The target is the Retrovirus-related Pol polyprotein from transposon TNT 1-94 of Triticinae, possibly a single domain of it.

Target sequence: MALRSKLDDIKKLDSSAITYFNKIKVLADTLTSIGRPLSDEEFASYVIKGLDAEYDNLAEAVHNAKPPLPPHELFSRLLFTEQRIEA

Starting nanobody, numbered sequentially along the chain: QVQLQESGGGLVQAGGSLRLSCAASGSTSGIAYVGWYRQAPGKEREQVAGIYSNGLLLYADSVKGRFTISRDNDTVYLQMNSLKPEDTAVYYCAAFPRNPSRGRRTRTYWGQGTQVTVSS

Modelled complex:
Amino acid sequence: MALRSKLDDIKKLDSSAITYFNKIKVLADTLTSIGRPLSDEEFASYVIKGLDAEYDNLAEAVHNAKPPLPPHELFSRLLFTEQRIEA
Amino acid sequence: QVQLQESGGGLVQAGGSLRLSCAASGSTSGIAYVGWYRQAPGKEREQVAGIYSNGLLLYADSVKGRFTISRDNDTVYLQMNSLKPEDTAVYYCAAFPRNPSRGRRTRTYWGQGTQVTVSS
Repeated sequence: MALRSKLDDIKKLDSSAITYFNKIKVLADTLTSIGRPLSDEEFASYVIKGLDAEYDNLAEAVHNAKPPLPPHELFSRLLFTEQRIEA
Repeated sequence: QVQLQESGGGLVQAGGSLRLSCAASGSTSGIAYVGWYRQAPGKEREQVAGIYSNGLLLYADSVKGRFTISRDNDTVYLQMNSLKPEDTAVYYCAAFPRNPSRGRRTRTYWGQGTQVTVSS
């Protein structure tokens, strides 16, 4: 499906966490509007998939989270991790 | 460059409502996201709600359906309905600047906080 293909293509690279998360959230909300919402686990997987190796510790924490992190908590952790990396 | 002034906190009974305001002044055109955060005694600060400059919204699951974030020019509001004692905390607003496409982090701006106390 074109929306999921777009989600697979989004990478953070040198963009800010705010910009990166917004791109993914817009597509996720579009999926919800057409009746195909992402679960929290699926949403988190797309967010983690576009991150580079500096974020491997975050990716591990997200994969181990039970229950899966909701989007707002994932966003906070992404912001916090970005700040630590850039320090 | 950006100053944030919070207001609207106070004491309210369970089931009541409050509206928090976060007024931004200074170089506000570069702000990409404004978030409301709260911290209760002995707990870590947590995000409650946020709004992107393009109007996209985020809410914590614990407040969905009860709290509404909105924006009018340079003021961001948090309408808090059906308040519970567990909503008692200091509430902070934070403004996150837009970064260039080459991603250098810029300063996050924080307000001073406003106390919300919900009595049972």

None of these binders was made or assayed, and every structure and binding effect described here is a prediction.

The first round paired A32G with G103S, and computed binding went down. The binder's Ala32, in CDR1, had grazed the target's Ile18, while Gly103, in CDR3, had no steady partner. The variant could not be placed on the target with confidence. Either mutation might have altered its loop's flexibility, but their effects could not be separated.

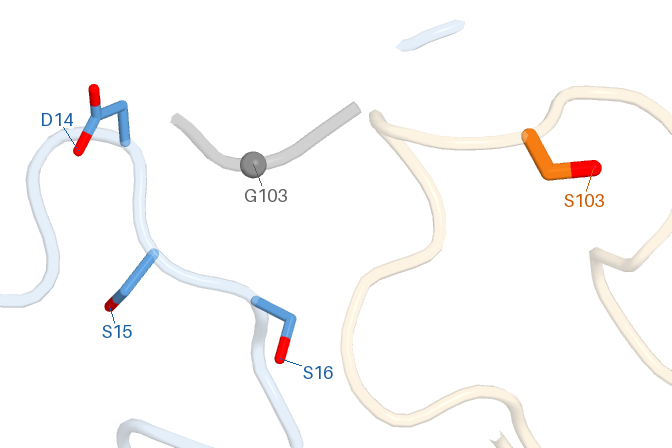
G103S laid onto the earlier pose near the target's Asp14, Ser15 and Ser16, with the old residue gray, the new one orange and the target's residues blue. Each close-up shows one of several predicted models, with close polar atoms joined by dashes; the description keeps to bonds found in a majority of the models.

With Y52I and N99Y together, predicted affinity was lower. Tyr52, in CDR2, had rested against the target's Ile18 and Asn22, whereas Asn99, in CDR3, had no lasting contact. No reliable pose emerged. Isoleucine may cover that helical surface less well than a flat ring, although N99Y could also have contributed.

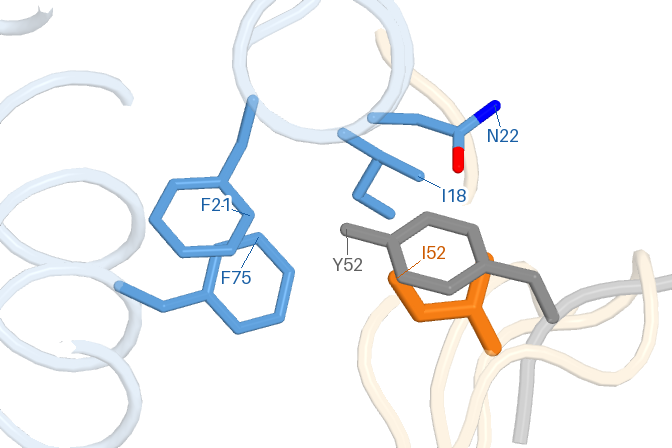
Y52I beside the target's Ile18, Phe21, Asn22 and Phe75.

N54S, in CDR2, was predicted to bind more weakly. Asn54 had formed a hydrogen bond with the target's Asn22, and the variant's placement was uncertain. Serine can form hydrogen bonds too, but it is shorter and may not have reached.

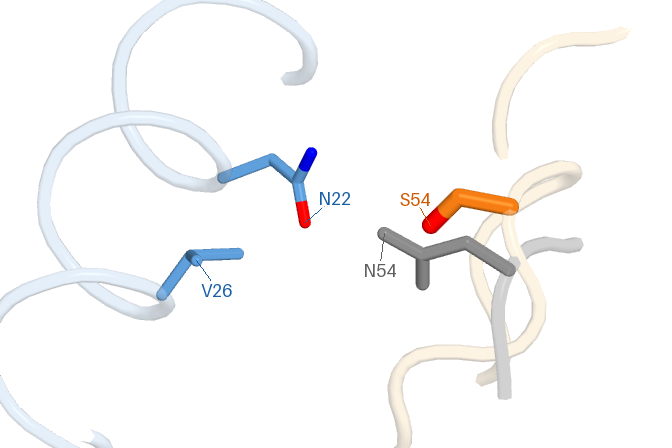
N54S beside the target's Asn22 and Val26.

The next round combined Y52R and N99S, which lowered computed binding and left no dependable pose. Arginine put a flexible, charged chain where the ring had met the target's Ile18 and Asn22. That is plausibly a poor match for a partly nonpolar patch, though the CDR3 mutation was not tested separately.

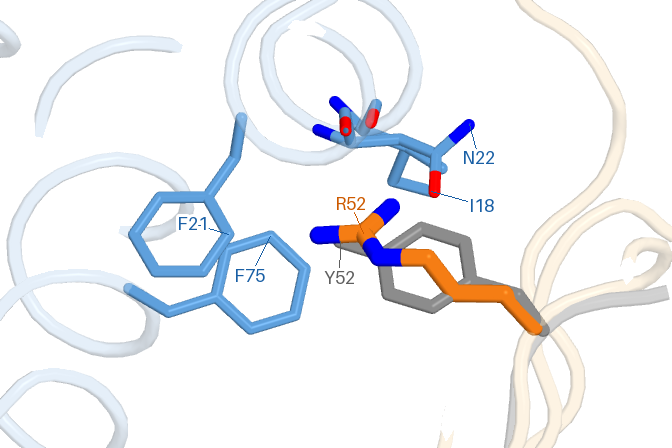
Y52R laid onto the earlier pose by the target's Ile18, Phe21, Asn22 and Phe75.

For Y33L with S101T, predicted affinity fell. Tyr33, in CDR1, had lain against the target's Ile18 and Phe75, and Ser101, in CDR3, had only brushed its Asp14. The pose became uncertain. Losing an aromatic ring beside two hydrophobic residues was a likely cause, but the pair could not establish it.

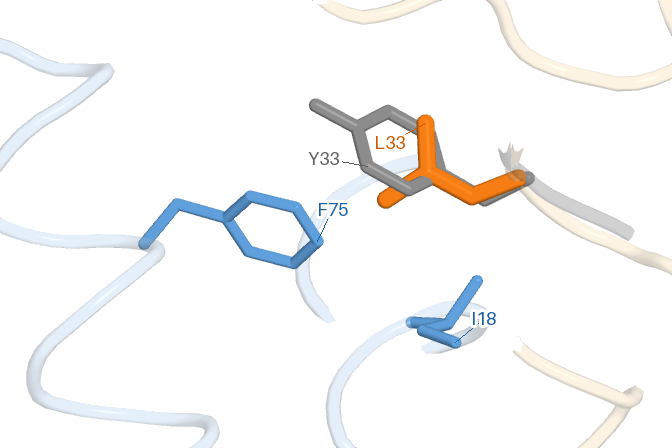
Y33L laid onto the earlier pose by the target's Ile18 and Phe75.

Y52P alone sent computed binding down, without a trustworthy pose. Proline lacks the reach that had brought tyrosine to the target's Ile18 and Asn22, and its constrained backbone may also have distorted CDR2.

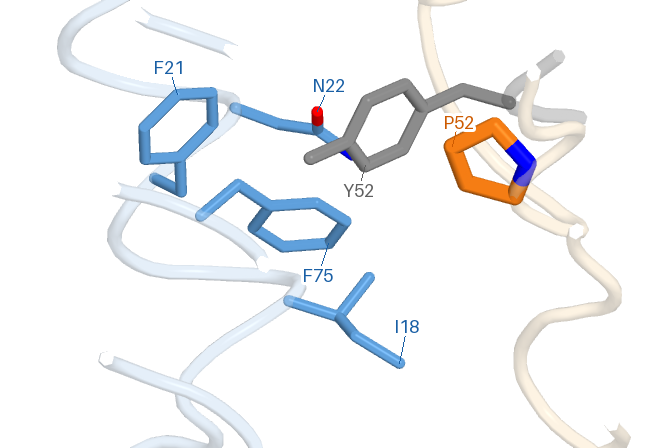
Y52P beside the target's Ile18, Phe21, Asn22 and Phe75.

F96Y, in CDR3, gave a lower predicted affinity. Phe96 had packed against the target's Ile18 and Leu79. The mutation added only a hydroxyl, yet the model could no longer place the binder reliably, so there were no new contacts to explain the drop.

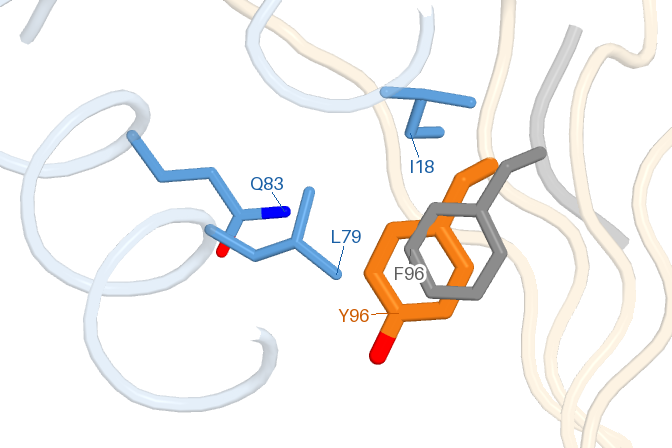
F96Y beside the target's Ile18, Leu79 and Gln83.

With Y52W, the nanobody was predicted to bind far more tightly, and this became the best design so far. Tryptophan kept tyrosine's contacts with the target's Ile18 and Asn22, extended to Phe21, Lys25 and Phe75, and hydrogen-bonded to the backbone of Ile18. Nearby, the binder's Leu56 gained contacts with Asn22 and Val26, and the backbone of its Leu57 bonded to Lys25. The broad indole ring probably filled the space between two target helices and helped seat CDR2.

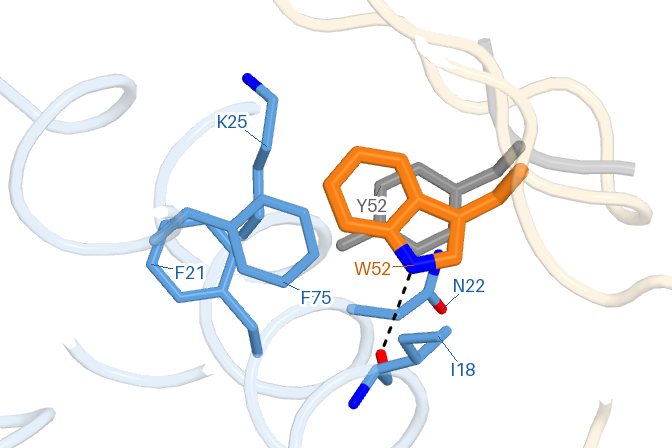
Y52W beside the target's Ile18, Phe21, Asn22, Lys25 and Phe75.

Adding F96I left computed binding about the same, and it was not kept. Isoleucine met the target's Ile18 and Leu79 just as phenylalanine had, suggesting that a ring was not essential here. The framework's Gln47 gained a hydrogen bond to the target's Ser76, while the binder's Trp52 and Leu57 lost their contacts with Lys25.

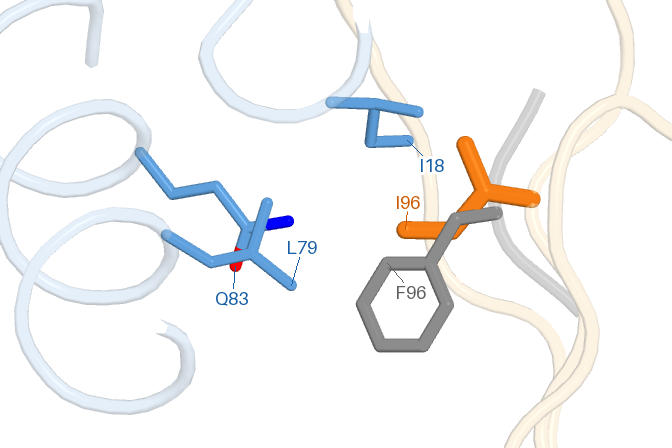
F96I beside the target's Ile18, Leu79 and Gln83.

L56V, in CDR2, made predicted affinity much higher and was carried forward alongside Trp52. Leucine had touched the target's Asn22, Lys25 and Val26, but valine touched only Lys25, which in turn lost contact with the binder's Trp52 and Leu58. These losses did not explain the gain. Perhaps a compact side chain, branched at its beta carbon, relieved crowding or steadied the binder's backbone.

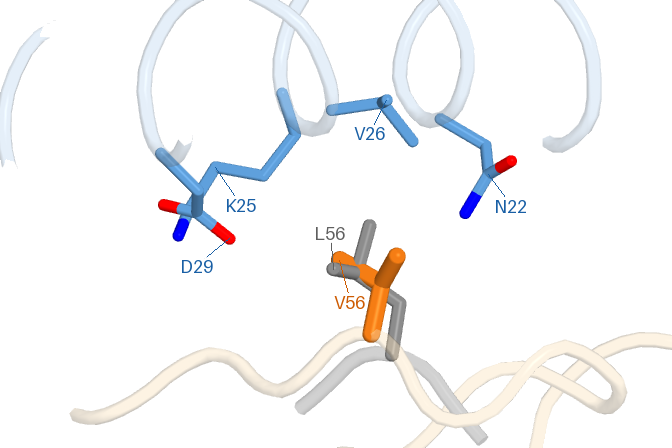
L56V beside the target's Asn22, Lys25, Val26 and Asp29.

F96Y was then tried on this background, where computed binding barely moved and Phe96 was retained. Both rings packed against the target's Ile18 and Leu79. The mutation had been unfavorable in the starting design, so its cost apparently depended on the rest of the interface.

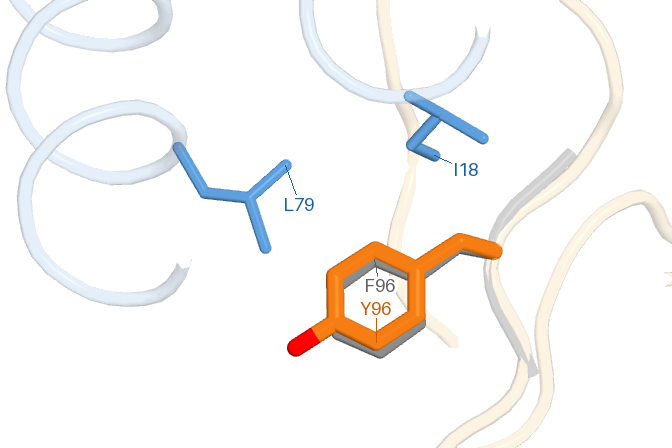
F96Y beside the target's Ile18 and Leu79.

A variant with Y33L and L57F was predicted to bind much more weakly. Leu33 still reached the target's Ile18 and Phe75, and Phe57, in CDR2, preserved the backbone hydrogen bond to Lys25. The unchanged partners left the loss unexplained. Leucine may have fitted less snugly than tyrosine, or the added bulk at position 57 may have disturbed CDR2.

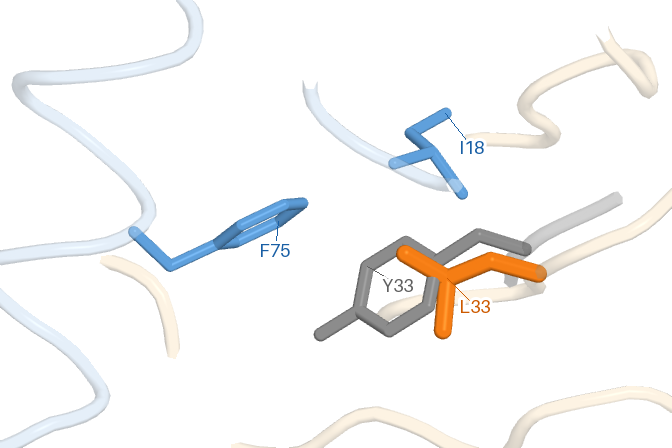
Y33L beside the target's Ile18 and Phe75.

Two CDR2 mutations, L58R and Y59R, drove computed binding sharply down. Leu58 had nestled among the target's Phe21, Pro71, His72 and Phe75, while Tyr59 had skimmed His72. No credible pose remained. Burying a charge in that largely nonpolar pocket would be costly, although either arginine could have been responsible.

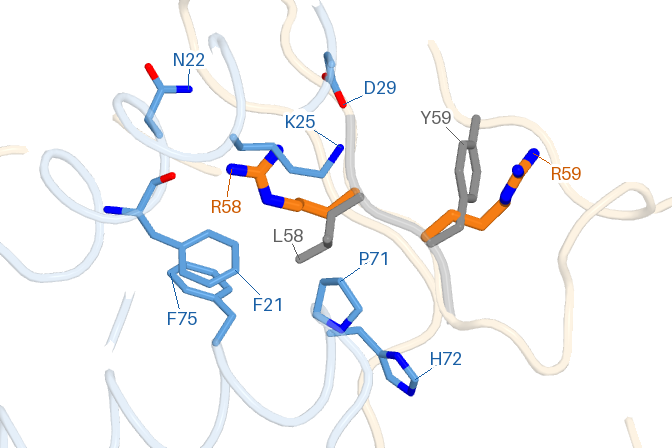
L58R and Y59R laid onto the earlier pose near the target's Phe21, Lys25, Pro71, His72 and Phe75.

With L58V alone, predicted affinity was far lower, and the pose was again uncertain. Valine is hydrophobic but one carbon shorter than leucine. The pocket formed by the target's Phe21, Pro71, His72 and Phe75 therefore seemed to need the right reach and shape as well as a nonpolar occupant.

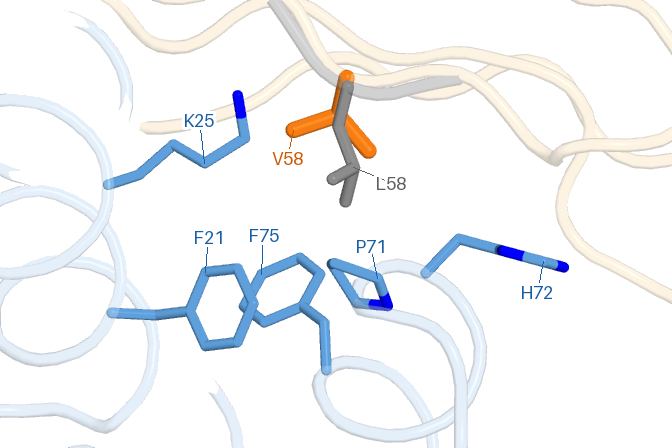
L58V laid onto the earlier pose by the target's Phe21, Lys25, Pro71, His72 and Phe75.

V56T made little difference to computed binding, so valine stayed. Threonine kept the contact with the target's Lys25 and added a hydrogen bond to Asn22, and the binder's Leu58 regained Lys25. Since threonine and valine have nearly the same shape, this position appeared to depend more on shape than on polarity.

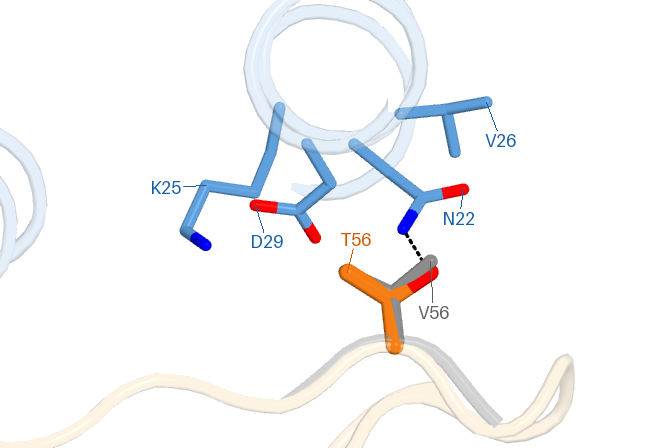
V56T beside the target's Asn22, Lys25, Val26 and Asp29.

Combining W52F with G103P raised computed binding, and both entered the best design so far. Phe52 gave up tryptophan's hydrogen bond but still packed against the target's Ile18, Phe21, Asn22 and Phe75. Pro103 lightly touched Asp14 and Ser16, where glycine had made no steady contact. The binder's neighboring Arg104 gained a salt bridge with the target's Glu54 and contacts with Asp14 and Glu86. Proline may have stiffened CDR3 and aimed that arginine at the acidic residues, but neither mutation could be credited alone.

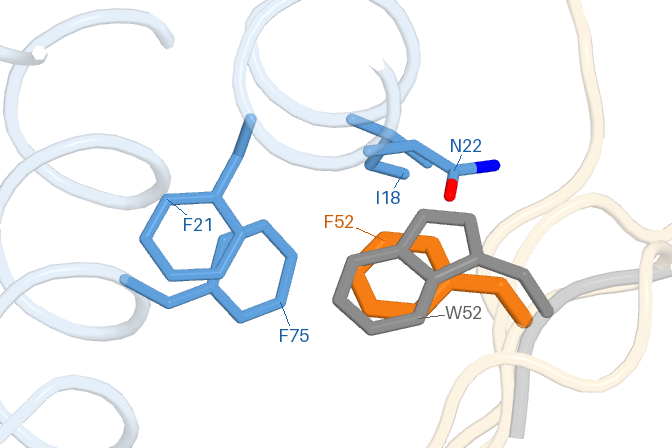
W52F beside the target's Ile18, Phe21, Asn22 and Phe75.

After F52Y and L58K, the design was predicted to bind far more weakly, with no convincing pose. Phe52 and Leu58 had both contacted the target's Phe21 and Phe75. The pair brought a hydroxyl and a positive charge to that hydrophobic surface, close to the target's own Lys25, and either could have spoiled the fit.

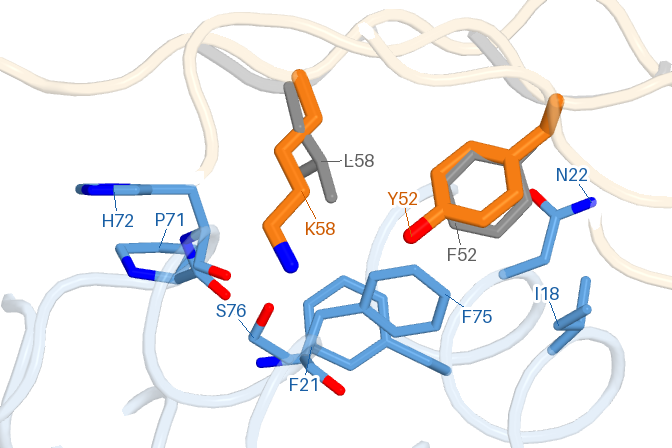
F52Y and L58K laid onto the earlier pose near the target's Ile18, Phe21, Asn22, Pro71, His72 and Phe75.

Y33S caused a steep fall in predicted affinity. Serine still touched the target's Ile18 but lost tyrosine's contact with Phe75. As a lone mutation, it showed that position 33 mattered, probably because a large ring spans both residues.

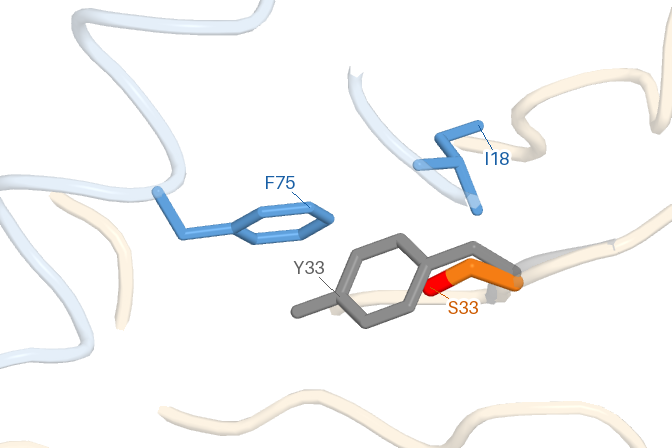
Y33S beside the target's Ile18 and Phe75.

Computed binding went far down with Y33R and F96L, and the complex could not be modelled reliably. The two original rings had shared the target's Ile18, with Tyr33 also covering Phe75 and Phe96 covering Leu79. Isoleucine had been tolerated at position 96, making the charge at 33 the likelier cause, though neither mutation was tested alone.

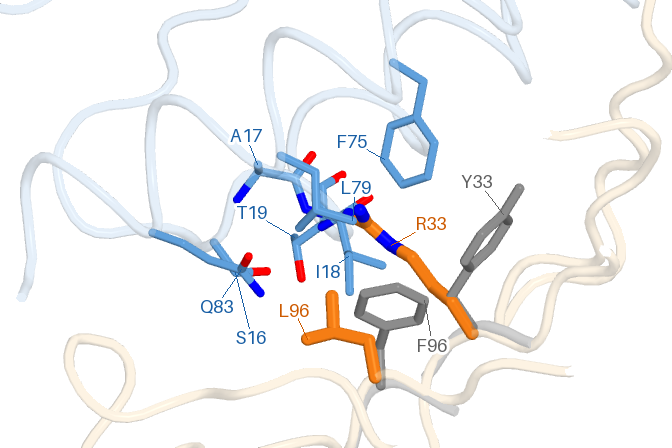
Y33R and F96L laid onto the earlier pose near the target's Ile18, Phe75, Leu79 and Gln83.

The best design overall carried Y52F, L56V and G103P relative to the start. It was predicted to bind far more tightly than the starting nanobody, with a confidently modelled interface.

Final sequence: QVQLQESGGGLVQAGGSLRLSCAASGSTSGIAYVGWYRQAPGKEREQVAGIFSNGVLLYADSVKGRFTISRDNDTVYLQMNSLKPEDTAVYYCAAFPRNPSRPRRTRTYWGQGTQVTVSS

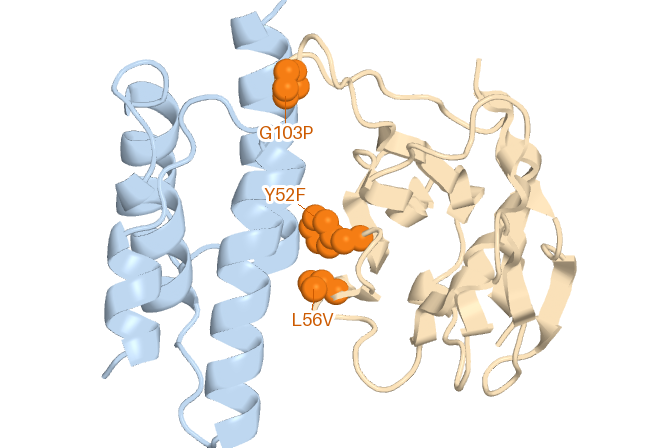
The whole final complex, with the target pale blue, the binder pale orange and the side chains that differ from the start as orange spheres.

For this target, the predictions favor covering the hydrophobic helical face formed by Ile18, Phe21, Phe75 and Leu79. On the binder, that means tyrosine at 33, phenylalanine or tryptophan at 52, and leucine at 58. Position 96 is more forgiving, accepting phenylalanine, isoleucine or tyrosine once Trp52 is present. Beside the target's Asn22 and Lys25, they favor asparagine at 54 and a compact valine or threonine at 56.

Polar contacts border this core in the final model. The backbones of the binder's Leu57 and Tyr59 hydrogen-bond to the target's Lys25 and His72. In CDR3, Arg104 follows Pro103 and forms salt bridges with the target's Glu54 and Glu86, while Thr106 bonds to Glu82 and Gln83, and Thr108 to Gln83, although positions 104, 106 and 108 were never varied.

The predictions argue against smaller side chains at 33, 54 and 58 and against proline at 52. Positive charges at 33, 52 and 58 also look best avoided, though each was tried only alongside another mutation.